Biochemist: A loop tyrosine sits amid the nanobody's contacts on this target, the Cys-tRNA(Pro)/Cys-tRNA(Cys) deacylase YbaK from Planctomycetota.

The target sequence is: MKIQEYLEQHGVSYQRHEHAPAYTAQEVAAEEHVSGNMLAKGVLVKADEDFVLCVLPASFKLDMEKVGQALKARRVRLADENELARCFPDAEVGAEPPFGSLYNLSTLVDRHLADNAEIVFQSGSHREVIRMHYADYASLVRPQVIDLAVRAC

The starting nanobody is: QVQLVESGGGLVQAGGSLRLSCAASGSTSNILWMGWYRQAPGKQRELVAAIDSRGKTDYADSVKGRFTISRGNAKNTVYLQMNSLSVEDTAVYYCAALAPDGGILRGGLLDKLYWGQGTQVTVSS

Co-folded model of the target and the binder:
């Protein structure tokens, strides 16, 4: 199921916007004229035997040690390419929506993302974003909100 | 981590063709995508073409239909076939790769963009 269908089935208001191809968080933020603070990016990790989606602002970097501590995991590593493809079969690589509830993934959200009234994220394409209220996102995804990240430069 | 080496740049007449190559070495197993950027004099660097690890391609509108990105047999090499070149295509072309950086143990961000040194493409009228 695509993210747009999922949001519509749940009666969530959102805006959809197409843009020129963009492959980094910085490129997407520039194309959308938004702060990196409200641009959500998802990072799929494997914590011991489990996949977990870590969601944070584009202006931040994921701290793998904080993730491991929060999950009480012995090992935490990035998911590899094949693992990403299995978890997000309908998304372009690197454009995965940060929606664990849609993809059956436990989700951690960095607390700084929760400070935004609205968030922006890629819809599964390097040419498309969705903008929605954070409260609606949190209601659908029901993430654990914790300190996961450090501000990038 | 990842080192990128471009080749194939040069001088070509308008309407001509040129093929760029980029070879990646080092820690290449987790490259999420590779692609080409270009920077013309006085302009910002812009994305030209990309190919992800599953072979899906995308192109800037200005080159669509004229340029083709492809992957070599070893999958650590990408090519940019440039056809129907015009003066507006004159630029330094950079190979790029998106891959995890070595800062995982120190909480670094996973999406690091690695760059080649660039190769000059000049299209004469």
């Amino acid at each position: 199921m695509k993210i747009q269908e999922y949001l519509e089935q749940h009666g969530v208001s959102y805006q959809r916007h197409e843009h020129a191809p963009a492959y980094t968080a910085q490129e997407v933020a520039a194309e959308e004229h938004v702060s990196g603070n409200m641009l959500a990016k998802g990072v799929l990790v494997k914590a011991d035997e489990d996949f977990v989606l870590c969601v944070l602002p584009a202006s931040f970097k994921l701290d793998m040690e904080k993730v491991g501590q929060a999950l009480k995991a012995r090992r935490v590593r990035l998911a590899d390419e094949n693992e990403l493809a299995r978890c997000f079969p309908d998304a372009e690589v690197g454009a995965e929506p940060p929606f664990g509830s849609l993809y059956n993934l436990s989700t951690l959200v960095d607390r700084h993302l929760a400070d935004n009234a609205e968030i922006v994220f890629q819809s599964g394409s390097h040419r498309e974003v969705i903008r929605m209220h954070y409260a609606d996102y949190a209601s659908l995804v029901r993430p654990q909100v914790i300190d996961l990240a450090v501000r990038a430069c | 981590q990842v080192q990128l080496v471009e080749s194939g740049g040069g001088l070509v007449q308008a309407g001509g063709s040129l093929r760029l190559s980029c070879a990646a070495s080092g820690s290449t197993s987790n490259i999420l995508w590779m692609g080409w950027y270009r920077q013309a004099p006085g302009k910002q660097r812009e994305l030209v073409a990309a190919i992800d690890s599953r072979g899906k391609t995308d192109y800037a509108d200005s080159v669509k239909g004229r340029f083709t990105i492809s992957r070599g047999n070893a999958k650590n090499t990408v090519y940019l076939q440039m056809n129907s070149l015009s003066v507006e295509d004159t630029a330094v072309y950079y190979c790029a790769a998106l891959a995890p950086d070595g800062g995982i143990l120190r909480g670094g961000l996973l999406d690091k963009l690695y760059w080649g040194q660039g190769t000059q493409v000049t299209v004469s009228s």

How do they meet?

Structural biologist: That tyrosine is the target's Y23, and the binder's W33, L47 and A50 rest against it. Binder Y37 and S53 hydrogen-bond to target E27 and E81 respectively, while binder K56 and D58 form salt bridges with target E92 and R127. Numbering is sequential along each chain, with no antibody scheme. All structures and changes in binding here are computed, not measured.

Biochemist: What does D58T+G107L+D111S do in the first round?

Structural biologist: It brings a predicted loss, so the start remains the working design. Binder D58 lay against target P21 and R127, whereas G107 and D111 had no stable contacts. The variant cannot be placed reliably, and no single replacement can be blamed.

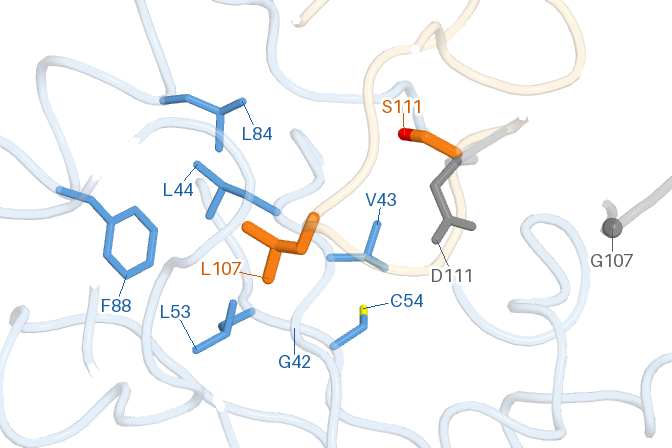
G107L+D111S is overlaid on the earlier pose near target V43, L44 and L84, with old side chains gray, new ones orange and target residues blue. Here and below, any dashes link polar atoms that lie close in one sampled model; some don't hold up in repeat predictions, and the text doesn't count them.

Biochemist: And K112H, in CDR3?

Structural biologist: A predicted gain, and it is kept. Neither residue holds steady contact with the target, but neighbouring binder D111 gains a salt bridge to target K41. Removing a positive charge may free that aspartate to pair across the interface.

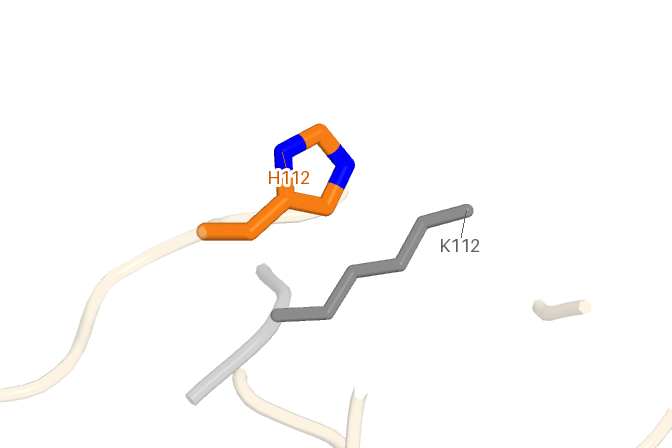
K112H is shown with no target residue close enough to draw.

Biochemist: What about S53M+D58W+R106N?

Structural biologist: The predicted loss is large. The binder gives up the side chains that bonded to target E81 and R127, while R106 had no stable partner. Either missing bond could matter, but no dependable pose emerges.

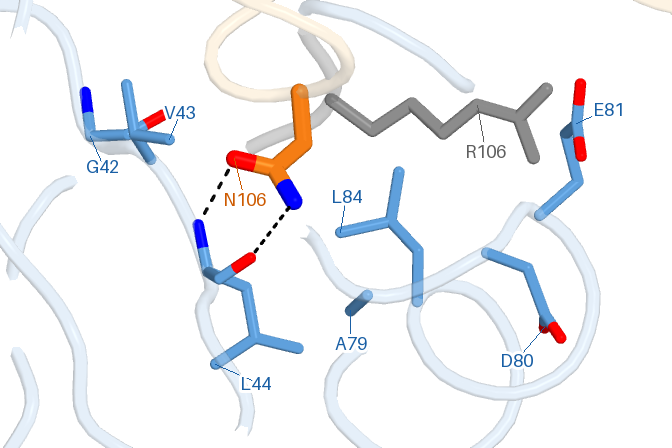
R106N is shown near target V43, D80, E81 and L84.

Biochemist: How does P100Y fare, in CDR3?

Structural biologist: Predicted binding is about level, so proline stays. Where it had no steady contact, tyrosine reaches target L78 and L84; the pose shifts, and binder R54 meets target A85. Added contact need not be an advantage.

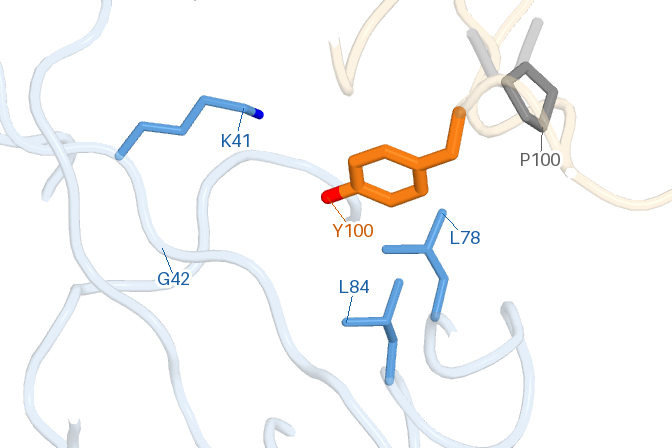
P100Y is shown with target K41, G42, L78 and L84.

Biochemist: And D58R alone, in CDR2?

Structural biologist: That gives a large predicted loss, with no trustworthy pose. The aspartate paired with target R127, so an arginine presumably turns attraction into repulsion.

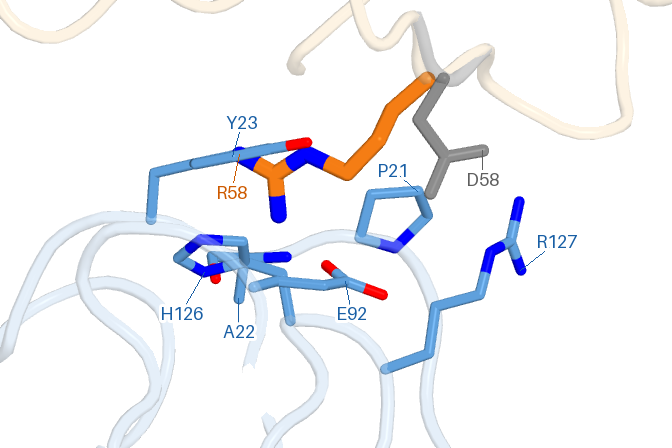
D58R is overlaid on the earlier pose near target P21, Y23 and R127.

Biochemist: What of K56R, in the same loop?

Structural biologist: The prediction hardly moves, and lysine is retained. Both side chains lie against target E92 and form a salt bridge with it, so either positive group seems to serve.

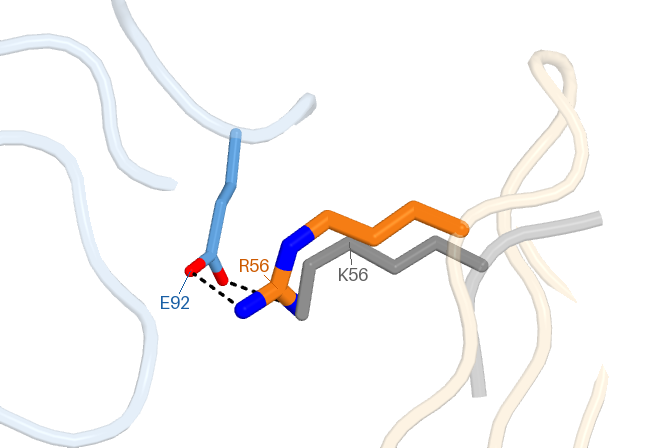
K56R is shown beside target E92.

Biochemist: And nearby R54N?

Structural biologist: It comes out as a predicted loss. Arginine leaned on target V93, while asparagine only grazes V93 and E81. The shorter side chain probably offers the valine too little nonpolar surface.

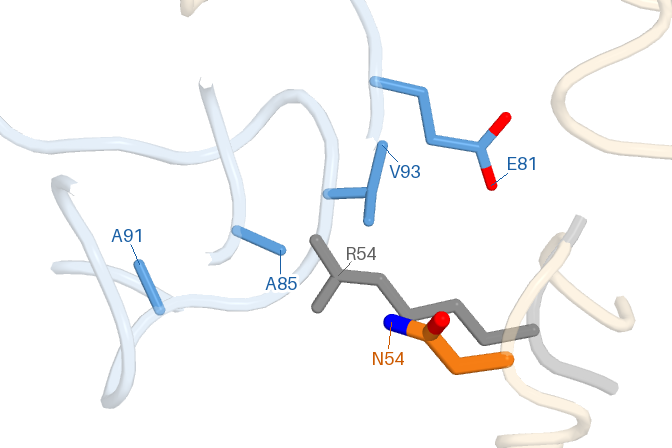
R54N is shown with target E81, A85, A91 and V93.

Biochemist: What happens with L110D, in CDR3?

Structural biologist: A large predicted gain takes it into the working design. Leucine merely brushed target Y23, T24, A25 and G94; aspartate lightly touches target K41. Meanwhile binder W33 gains contact with target T24, and binder D111 forms a salt bridge with target K61. An acid likely suits these lysines better than a loosely seated leucine does.

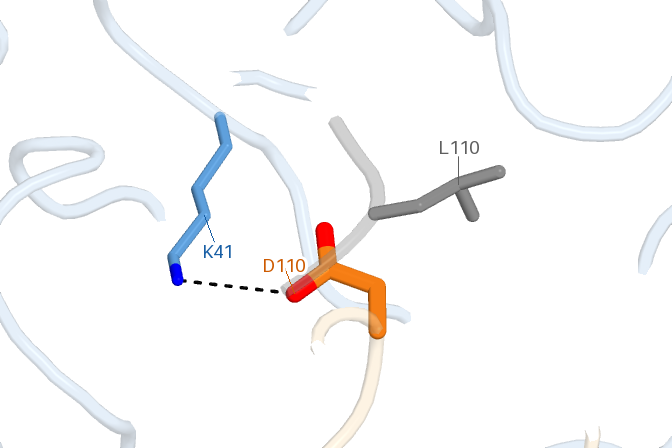
L110D is shown beside target K41, with the old binder overlaid on the new pose.

Biochemist: And I104G, in that loop?

Structural biologist: Essentially no predicted change, so it is not adopted. Neither residue keeps contact with the target, suggesting that this side chain contributes little.

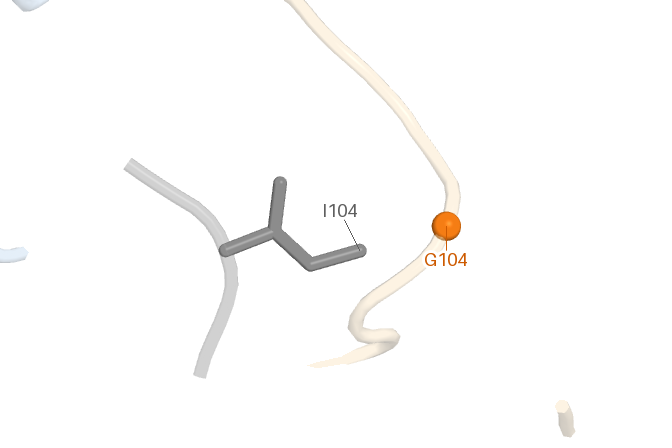
I104G is shown with the old binder overlaid on the new pose and no target residue within drawing range.

Biochemist: What about G107A?

Structural biologist: The prediction is again level, and glycine stays. Its backbone hydrogen-bonds to the backbone of target L62, whereas alanine just skims target K61. The contacts do not explain why losing that bond costs so little.

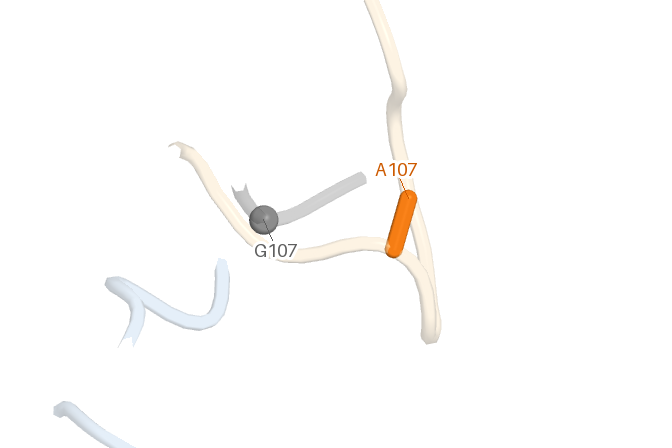
G107A is shown with the old binder placed on the new pose and no target residue near enough to draw.

Biochemist: How does D111I turn out?

Structural biologist: As a large predicted loss, without a reliable pose. Isoleucine cannot replace the salt bridge to target K61, which supports the idea that this stretch of CDR3 benefits from negative charge.

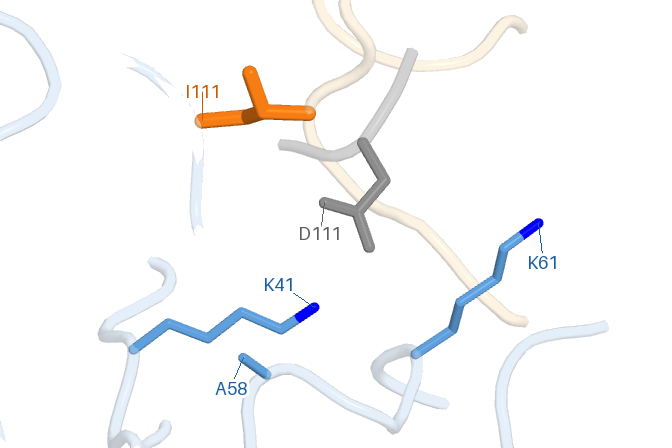
D111I is shown with target K41, A58 and K61.

Biochemist: And I31T, in CDR1?

Structural biologist: A loss is predicted. Isoleucine had no steady target contact, and threonine scarcely reaches target E81, so the contacts offer little explanation.

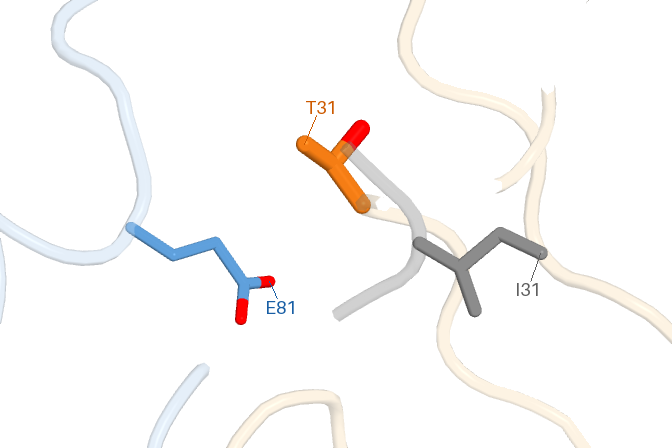
I31T is shown beside target E81.

Biochemist: What does I31H do there?

Structural biologist: It produces a large predicted loss. Histidine also grazes target E81, but the pose shifts, separating binder W33 from target T24 and breaking the bond between binder G107 and target L62. Given both replacements, isoleucine may help shape the binder's own loop.

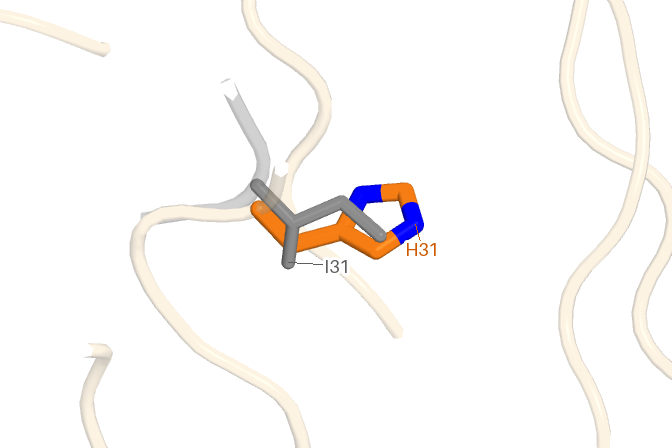
I31H is shown with no target residue close enough to include.

Biochemist: And D58Y?

Structural biologist: Another large predicted loss, and the binder cannot be placed with confidence. Tyrosine is neutral, so repulsion alone cannot explain the results at this position. Losing the small acid that fits against target P21 and R127 is the likelier common cause.

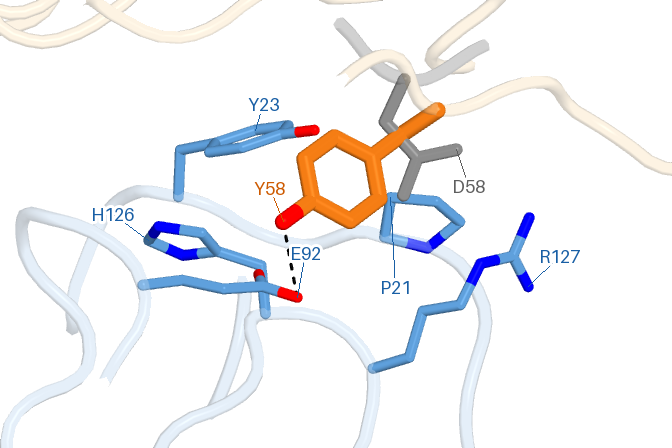
D58Y is shown near target P21, Y23 and R127.

Biochemist: How about R54W?

Structural biologist: The round ends in a large predicted loss. Tryptophan keeps the contact with target V93 and adds A85, but the pose moves: binder D52 leaves V93, and binder G107 loses its bond to target L62. Since asparagine also fell short, the position may favor a long, flexible side chain.

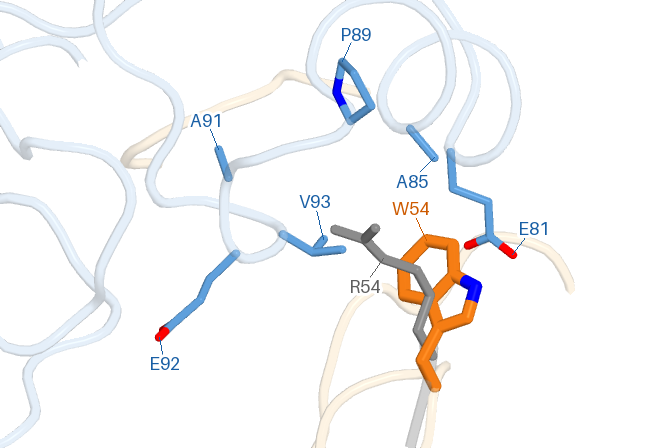
R54W is shown near target E81, A85, E92 and V93.

Biochemist: What comes of D58M+Y59W+P100V?

Structural biologist: A large predicted loss, with no dependable pose. Previously binder D58 paired with target R127, Y59 made a backbone hydrogen bond to it, and P100 brushed target L78. The earlier single replacements make D58M the suspect, though this round cannot isolate it.

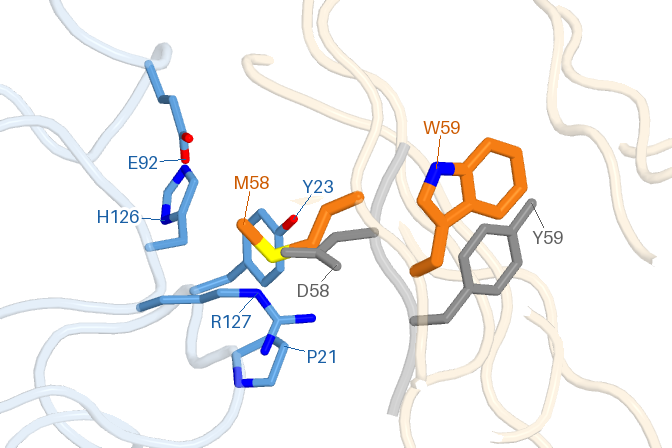
D58M+Y59W is shown near target P21, Y23, H126 and R127.

Biochemist: And I104D+L105G+R106G, in CDR3?

Structural biologist: Together they give a predicted gain and are carried forward. Position 104 still has no stable contact. The light touches of 105 move from target M64, E65 and V76 to L62 and M64, while 106 still grazes L62 and adds L78. Less bulk, more flexibility or more negative charge might help the loop settle, but the credit cannot be divided.

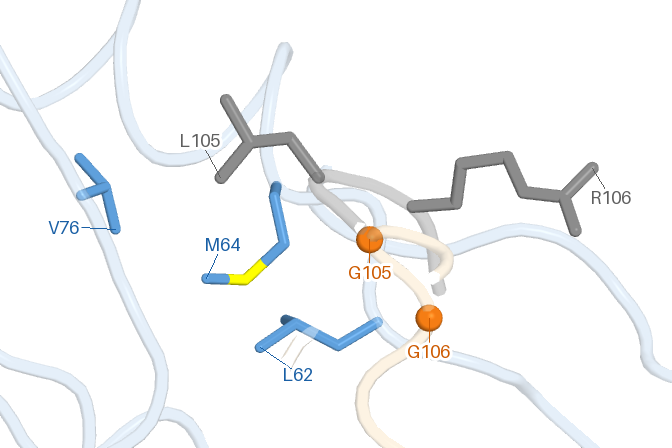
L105G+R106G is shown with target L62, M64 and V76.

Biochemist: What does D52S do, in CDR2?

Structural biologist: It causes a large predicted loss. Aspartate rested on target V93, and serine holds no steady contact. The pose shifts and binder W33 loses target T24, although binder D101 gains a salt bridge with target K61. D52 may help keep the binder seated.

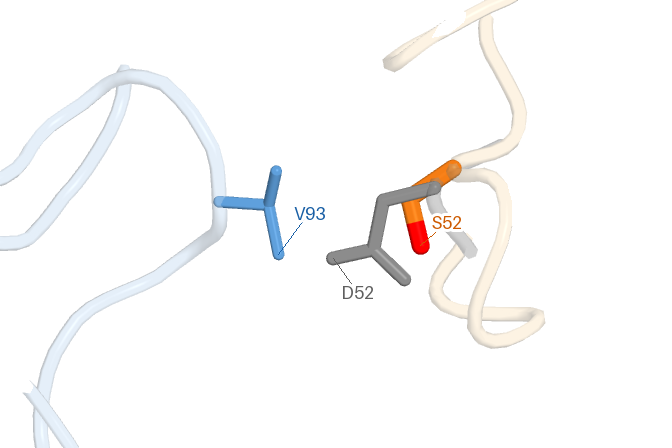
D52S is shown beside target V93.

Biochemist: Which design comes out best overall?

Structural biologist: The one carrying K112H+L110D+I104D+L105G+R106G, with a large predicted gain over the start and a confidently modelled interface.

Its sequence is: QVQLVESGGGLVQAGGSLRLSCAASGSTSNILWMGWYRQAPGKQRELVAAIDSRGKTDYADSVKGRFTISRGNAKNTVYLQMNSLSVEDTAVYYCAALAPDGGDGGGGLDDHLYWGQGTQVTVSS

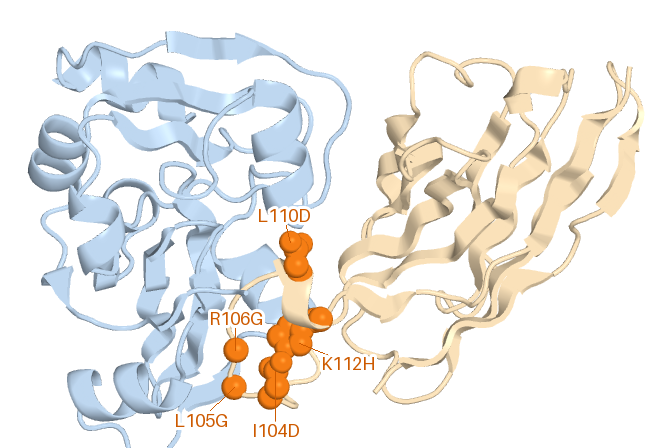
The whole final complex has the target in pale blue and the binder in pale orange, with side chains that differ from the start as orange spheres.

Biochemist: So what does this target want from a binder?

Structural biologist: The predictions favor nonpolar packing surrounded by matched charges. In the final model, binder W33, L47 and A50 cover target Y23, binder L32 meets target E81, L84 and V93, and binder Y37 and S53 hydrogen-bond to target E27 and E81. No round tests any of those binder positions alone.

The clearest predicted preferences are for aspartate at binder 58, facing target R127, and at 110 and 111, near target K41 and K61; in the final model those two lie against target T24 and K61 respectively. Lysine or arginine at binder 56 suits target E92. Histidine is favored over lysine at 112, as is the combination of aspartate and two glycines at 104 to 106 over the original residues.

The predictions also favor keeping binder D52 against target V93, and retaining R54 and I31, although neither is among the final model's firm contacts. They argue against removing the acids at 52, 58 or 111, and against adding aromatic bulk just to gain contact, especially where it displaces the rest of the interface.